Designing a minibinder against a peptidase C39-like protein

The binder covers a surface made mostly of loops, where aromatic side chains lie among prolines, glycines and small polar residues. This surface belongs to the target, a peptidase C39-like protein from Comamonadaceae.

Target sequence: MATKTKAPPAAKTAAPAAVADSAPNETGFPAGFVSPFTRVEMQPNVRIDDGLAAVATLTGQPLETITKDALKHGLAPHGPAWVYAPILISILRQYGLNAEEKECPTLDALPDVALITAQYNPATQYGRWVLWHHVRATGKIKSFHYVIDPAYWIDPSQHIVTTDIQQRLITPKSNIYYLEITPKTAAKGKAK

Starting binder, a helical design of 64 residues: MDREELEAIIAGLEEKDAAAIRALFELSGQDVEEFAEYVRHNADNPNLPEFIRAAFREVVRRRQ

Folding the sequences together gives this model.
Amino acid sequence: MATKTKAPPAAKTAAPAAVADSAPNETGFPAGFVSPFTRVEMQPNVRIDDGLAAVATLTGQPLETITKDALKHGLAPHGPAWVYAPILISILRQYGLNAEEKECPTLDALPDVALITAQYNPATQYGRWVLWHHVRATGKIKSFHYVIDPAYWIDPSQHIVTTDIQQRLITPKSNIYYLEITPKTAAKGKAK
Amino acid sequence: MDREELEAIIAGLEEKDAAAIRALFELSGQDVEEFAEYVRHNADNPNLPEFIRAAFREVVRRRQ
């Protein structure tokens, strides 16, 4: 009898409409959340411009614009575009942001918005710059956190990392090295 | 410089410098000539950490 009734509507019977409605699933975000940041991807060549792409993501600026800014602050015009904190801090200041180098032992100690170093290598004192965002609970959304990763070589499902951030991105037994990002609005009120 | 020359220079470095140069070379994705040119141009770049600049200077010194 009626064994066929399962197959055609399988998506409907096993997954209620609410599941389909509640799945902004390509990003892994809670239903109703829209990130204020749009991922800017690193260039898919050997420039290694993760820090510039992370700043472009944070500021909403085109990668080319951030790259030109970096050149003004001493980025080498040829070869790798990897940047350590001083160039990033200088660029962010141009866009109304203060940034301070910090370290902390756990993800729980991170500020709400930061540029953090993924897969930090102590031999180079460099890690891939990624955008961290800790979203505080509202009446509709529980507190959660995610990373936007500008790397071009990772699977698209990992462009936004919402789960297992520690295991995927943080070097074992290492502090997390990051830039704490704050607006200059308070400093802007001063007579400088 | 070719790969063998770079490896010989690296083998003569203190371990921390060798590790830094190897890791940066691998990260760069460049061929040896491109990387050697980058190292030469950036051995005095104040936007790099001092330990990297020092390692770059030693690579440049040993090529001569």

Every structure and outcome here is computed, and none is measured in the laboratory. Each step mutates the best design so far. Target residues are always marked as such, and all others belong to the binder.

Problem 1. In the starting design, Leu24 in helix 2 touches target Trp82 and Thr124, and Gln30 in the following loop touches target Pro80. Do Leu24Met and Gln30Ile push the predicted affinity up or down?

Solution. Up, and both mutations carry forward. Met24 keeps the same partners, while Ile30 touches target Arg47 as well as Pro80. Leu27 loses its contact with target Ile48. Flexible methionine may fit the tryptophan better, or nonpolar isoleucine may suit the proline, but neither can be credited alone.

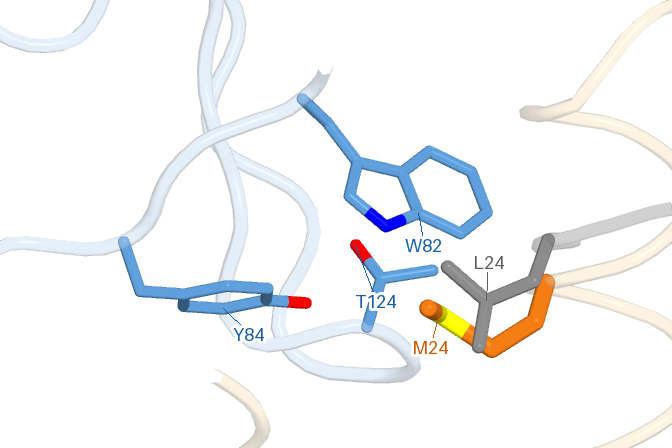
Leu24Met, with the old side chain in gray, the new one in orange and target Trp82, Tyr84 and Thr124 in blue. Each close-up shows one of several predicted models, with close polar atoms joined by dashes; the text follows the consensus of the predictions, so the two can differ.

Problem 2. Leu48, in the loop before helix 4, rests against target Tyr84. Good or bad for predicted binding: Leu48Tyr?

Solution. Very bad. Tyr48 reaches target Trp82 as well as Tyr84, and Ser28 and Tyr38 gain contacts around target Pro80. However, Met24, Leu27 and Ser28 lose target Thr124, Tyr126 and Trp82, respectively. The larger ring may shift helix 2 out of place.

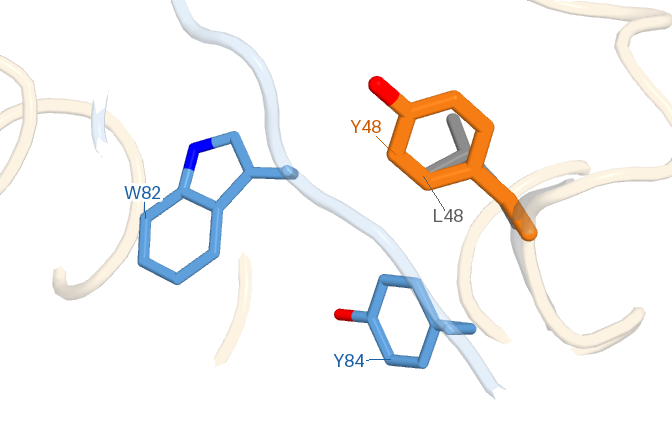
Leu48Tyr beside target Trp82 and Tyr84.

Problem 3. Ala23 in helix 2 touches target Ala123, and Phe51 in helix 4 lies across target Ala123, Thr124 and Gln125. If Ala23Arg and Phe51Met were made, would predicted binding suffer?

Solution. Yes, severely. The binder can no longer be placed reliably, so its new contacts are unknown. Arginine may crowd the target loop, or methionine may be a poor substitute for a flat ring.

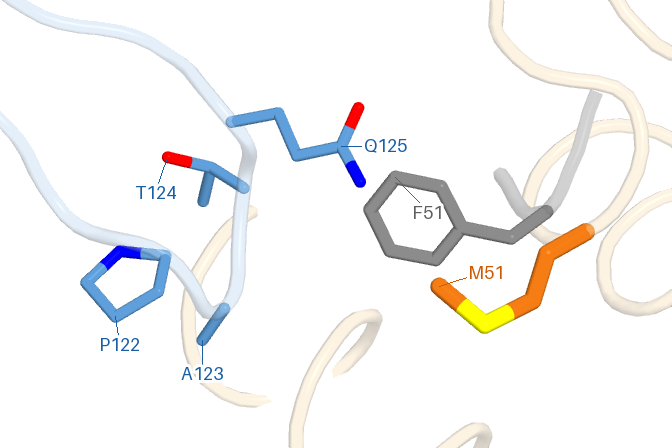
Phe51Met laid onto the earlier design's pose, with target Pro122, Ala123, Thr124 and Gln125.

Problem 4. In helix 2, Ala20 grazes target Ala123, while Leu27 sits against target Trp82 and Tyr126. Do Ala20Ser and Leu27Met move the predicted affinity up or down?

Solution. Far down, and the binder's position becomes uncertain. Methionine may fit the two rings less well than branched leucine, though serine's added polarity could also contribute.

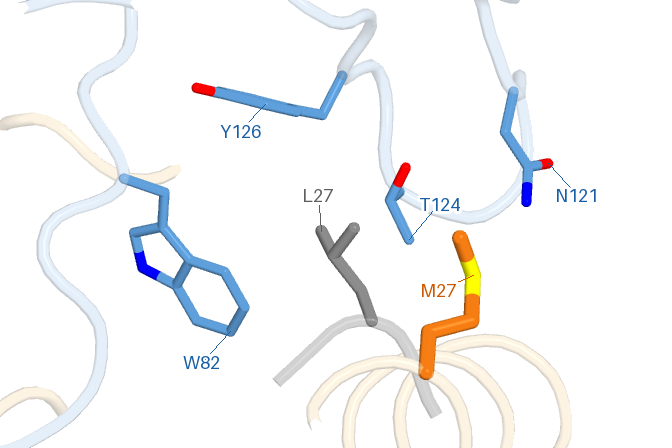
Leu27Met laid onto the earlier design's pose, with target Trp82, Asn121, Thr124 and Tyr126.

Problem 5. Leu27 contacts target Trp82 and Tyr126, and Ile30 contacts target Arg47 and Pro80. Good or bad for modelled binding: Leu27Ile with Ile30Met?

Solution. Very bad, with no dependable structure for the complex. Both positions stay hydrophobic, which suggests that shape matters at one or both.

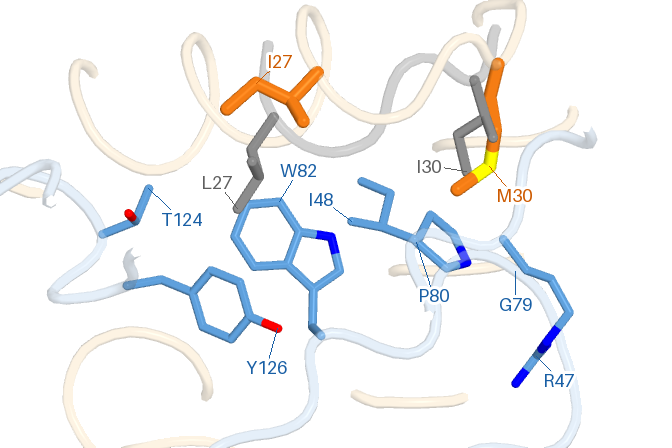
Leu27Ile and Ile30Met among target Arg47, Ile48, Gly79, Pro80, Trp82, Thr124 and Tyr126.

Problem 6. Asn42 in helix 3 brushes target Ala76, and Phe51 covers target Ala123 through Gln125. Would computed binding suffer with Asn42Ile and Phe51Met?

Solution. Yes, greatly, and how the proteins meet is unclear. Both variants containing Met51 fare poorly, which casts suspicion on losing the ring, but each includes a second mutation.

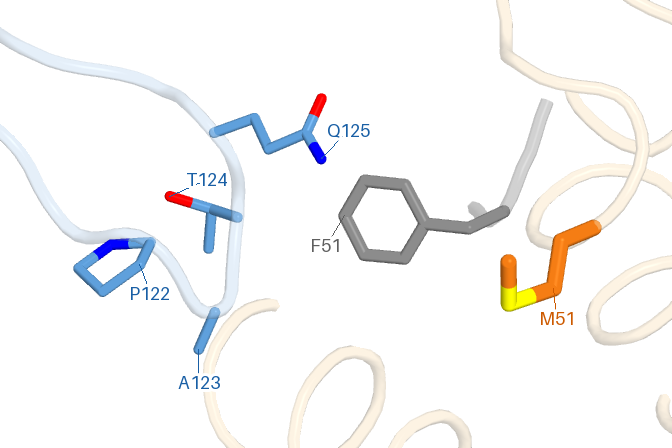
Phe51Met superimposed on the earlier design's pose, near target Pro122, Ala123, Thr124 and Gln125.

Problem 7. In helix 3, Glu34 has no lasting target contact, while Tyr38 touches target Pro80 and Trp82 and hydrogen bonds to the latter. Do Glu34Arg and Tyr38Phe push the expected affinity up or down?

Solution. Sharply down. Arg34 only skims target Val46. Phe38 keeps both neighbors and adds target Ala76, but lacks the hydroxyl for the hydrogen bond. Losing that bond is a plausible cause, although the charge reversal at position 34 may also matter.

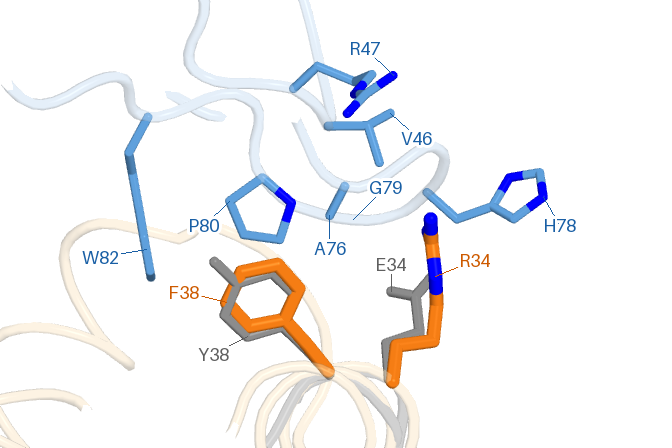
Tyr38Phe and Glu34Arg with target Val46, Arg47, Ala76, His78, Gly79, Pro80 and Trp82.

Problem 8. Loop residue Asn47 leans on target Ile87, and Ile52 in helix 4 just reaches target Ala123. Good or bad for predicted binding: Asn47Met with Ile52Met?

Solution. Very bad, leaving no trustworthy contacts to inspect. A short, polar asparagine often supports a turn, so replacing it may disturb the loop. Met52 could equally alter how helix 4 sits.

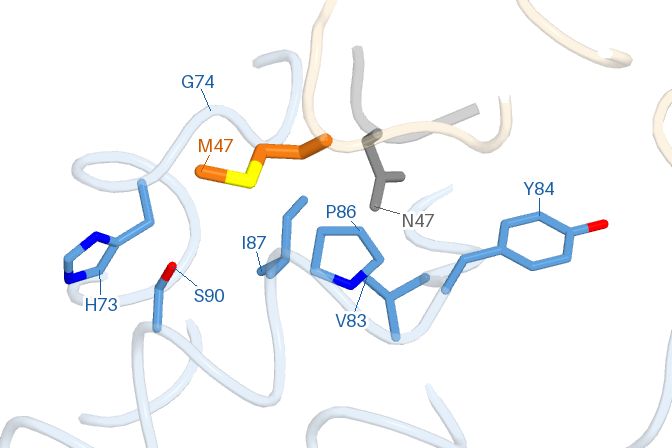
Asn47Met near target His73, Gly74, Val83, Tyr84, Pro86, Ile87 and Ser90.

Problem 9. Leu27 nestles against target Trp82 and Tyr126. If Leu27Ile alone were made, would modelled binding suffer?

Solution. Yes, badly, and the binder has no clear placement. Isoleucine branches closer to the backbone than leucine, which probably spoils the fit against the rings. This mutation could by itself account for step 5.

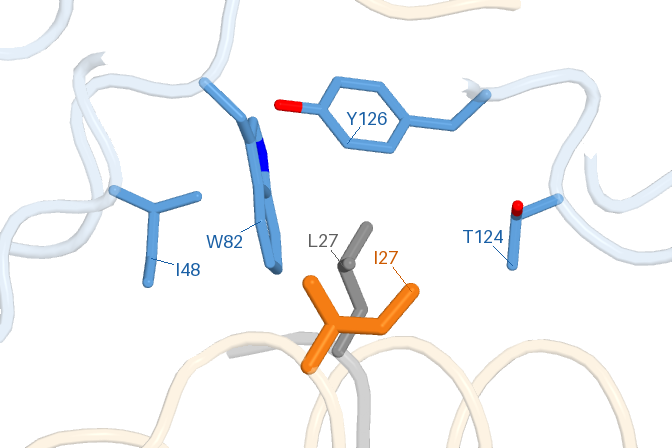
Leu27Ile with target Ile48, Trp82, Thr124 and Tyr126.

Problem 10. Asn47 touches target Ile87, and its neighbor Leu48 touches target Tyr84. Do Asn47His and Leu48Tyr send the predicted affinity up or down?

Solution. Far down, with the arrangement of the complex in doubt. Leu48Tyr is already harmful alone, so its bulk may be responsible. Histidine does not rescue it.

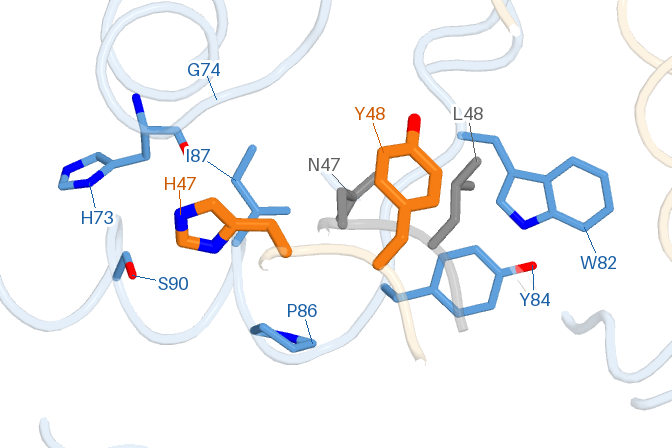
Asn47His and Leu48Tyr with target His73, Gly74, Trp82, Tyr84, Pro86, Ile87 and Ser90.

Problem 11. The ring of Phe51 lies along target Ala123, Thr124 and Gln125. Good or bad for computed binding: Phe51Tyr?

Solution. Very bad, and no convincing binding geometry emerges. The only addition is a hydroxyl, which may lack room or a polar partner, either at the interface or within the binder.

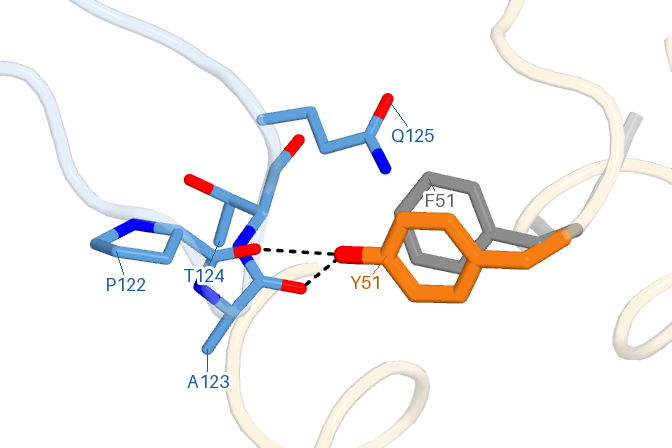
Phe51Tyr beside target Pro122, Ala123, Thr124 and Gln125.

Problem 12. Asp17 in helix 2 makes no consistent contact with the target. If Asp17Lys were made, would predicted binding suffer?

Solution. No, it would actually improve, and Lys17 joins Met24 and Ile30 in the best design so far. The lysine has no regular target partner either, and Phe51 loses its contacts with target Ala123, Thr124 and Gln125. The contacts do not explain the gain, though reversing the charge might act at a distance or within the binder.

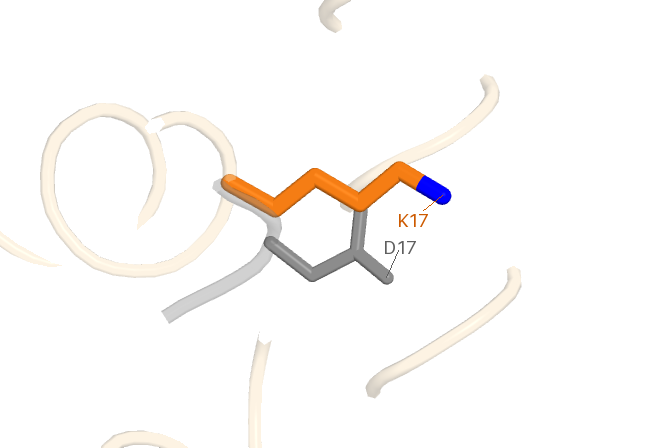
Asp17Lys, with no target residue close enough to be drawn.

Problem 13. Lys16 in helix 2 has no stable target contact, while Leu27 meets target Trp82 and Tyr126. Do Lys16Glu and Leu27Gln push the modelled affinity up or down?

Solution. Steeply down. Glu16 gains no partner, and Gln27 trades leucine's packing for a hydrogen bond to target Trp82. Phe35 now touches that tryptophan, but Tyr38 loses its hydrogen bond to it. A polar amide probably suits this aromatic site poorly, although the effect of Glu16 cannot be separated.

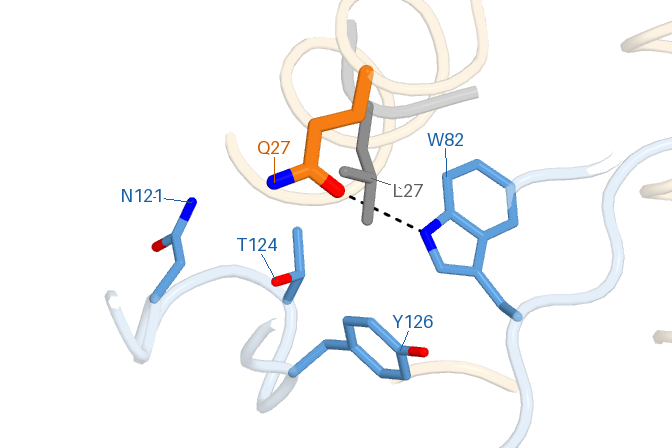
Leu27Gln with target Trp82, Asn121, Thr124 and Tyr126.

Problem 14. Ala19 in helix 2 lightly contacts target Ala123, and Ile30 now rests on target Pro80 alone. Good or bad for predicted binding: Ala19Ser with Ile30Val?

Solution. Bad, though less so than the earlier losses. Ser19 keeps the light contact, but Val30 leaves target Pro80 and merely grazes target Val46. Leu27 also loses target Tyr126. Valine may be too short to cover the proline, but serine could share the blame.

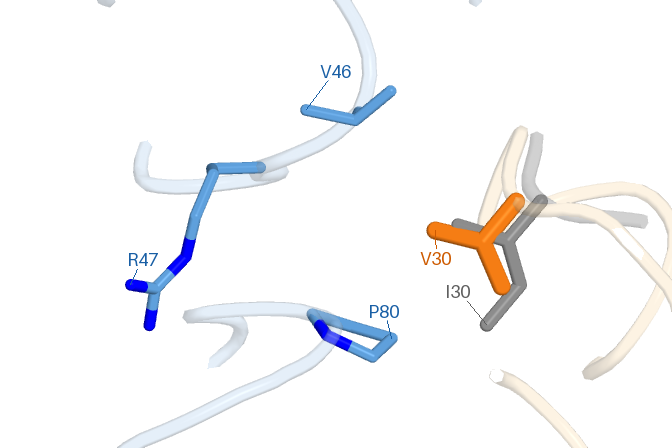
Ile30Val near target Val46, Arg47 and Pro80.

Problem 15. Ala20 skims target Ala123, and Leu27 presses against target Trp82 and Tyr126. Would expected binding suffer with Ala20Leu and Leu27Pro?

Solution. Yes, heavily, and the binder's location is unresolved. Proline lacks both leucine's reach and the backbone hydrogen that a helix uses for bonding, so it may distort helix 2. Leu20 may add crowding.

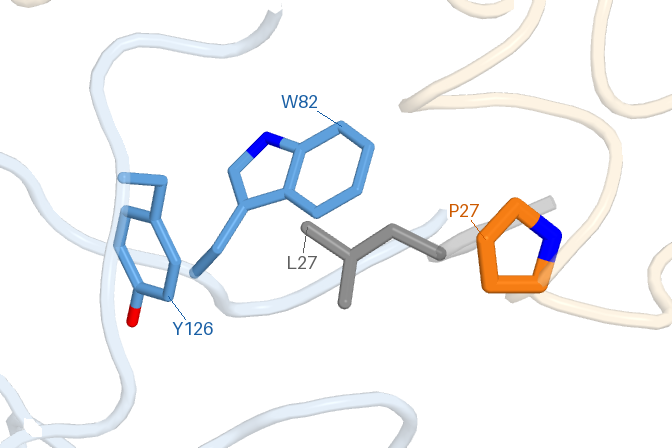
Leu27Pro laid onto the earlier design's pose, with target Trp82 and Tyr126.

Problem 16. With Lys17 now present, Leu27 still touches target Trp82 and Tyr126. Does Leu27Ile push the predicted affinity up or down in this setting?

Solution. Far down. Ile27 keeps target Trp82 but misses target Tyr126. Hydrogen bonds from Tyr38 to target Trp82 and from Asn45 to the backbone of target Gly74 also disappear. Leucine's shape seems to help seat the wider interface.

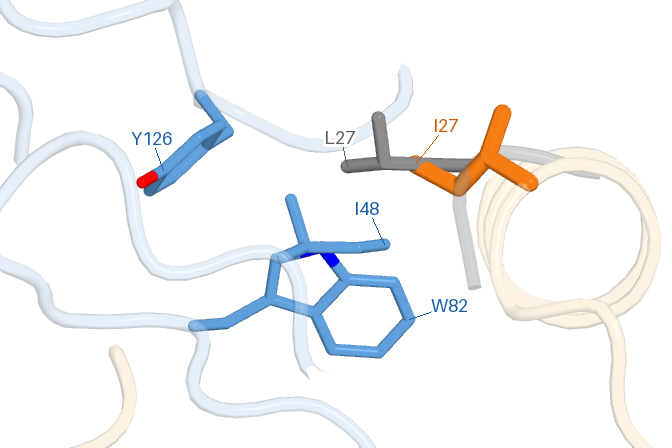
Leu27Ile beside target Ile48, Trp82 and Tyr126.

Problem 17. Met24 lies against target Trp82 and Thr124, while loop residue Pro46 has no persistent target partner. Good or bad for modelled binding: Met24Gln with Pro46Val?

Solution. Very bad, and the complex is too uncertain to interpret. Glutamine may be too polar beside the tryptophan, or removing proline may loosen the binder's loop.

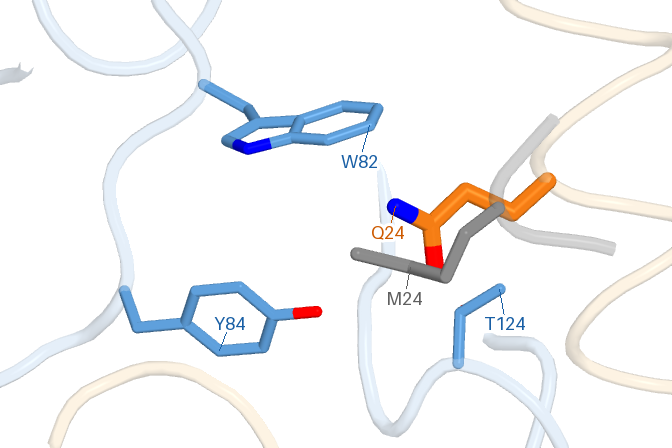
Met24Gln laid onto the earlier design's pose, with target Trp82, Tyr84 and Thr124.

Problem 18. Leu48 sits against target Tyr84. If Leu48Ile were made, would predicted binding suffer?

Solution. Yes, greatly. Ile48 still touches target Tyr84 and Asn47 gains target Pro86, but Leu27 loses target Tyr126. The same loss accompanies Leu48Tyr, suggesting that a change in either size or branching here shifts the binder.

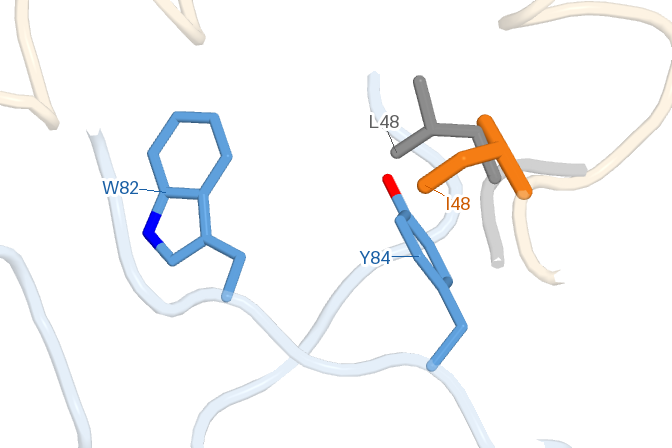
Leu48Ile with target Trp82 and Tyr84.

The best design overall carries Asp17Lys, Leu24Met and Gln30Ile, and is predicted to bind far better than the starting design, with a confidently modelled interface.

Final sequence: MDREELEAIIAGLEEKKAAAIRAMFELSGIDVEEFAEYVRHNADNPNLPEFIRAAFREVVRRRQ

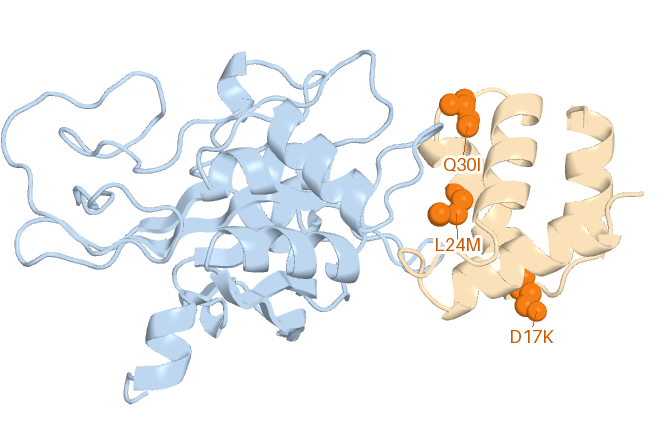
The whole final complex, with the target in pale blue, the binder in pale orange and the side chains that differ from the start as orange spheres.

The predictions favor a binder that surrounds target Trp82 with Met24, Leu27, Ser28 and Tyr38. Leucine is the clear preference at position 27, where it also reaches target Tyr126. Paired mutations suggest, less firmly, a flexible nonpolar side chain at 24, a hydrogen-bonding tyrosine at 38 and an isoleucine at 30 to cover target Pro80.

Nearby, the predictions favor leucine at 48, which shares target Tyr84 with Pro49. Asn45 bonds to the backbone of target Gly74, Asn47 meets target Ile87 and Ile52 meets target Thr124, though none of these three is mutated alone. Phenylalanine is preferred to tyrosine at 51, at least before Lys17 is introduced, and lysine to aspartate at 17, despite its lack of a steady target contact.

The changes to avoid, by these predictions, are isoleucine at 27 or 48 and tyrosine at 48 or 51, and probably also glutamine at 24 or 27, proline at 27 and removal of the Tyr38 hydroxyl. Against this target's aromatic rings, a side chain appears to need a matching shape as well as a nonpolar surface.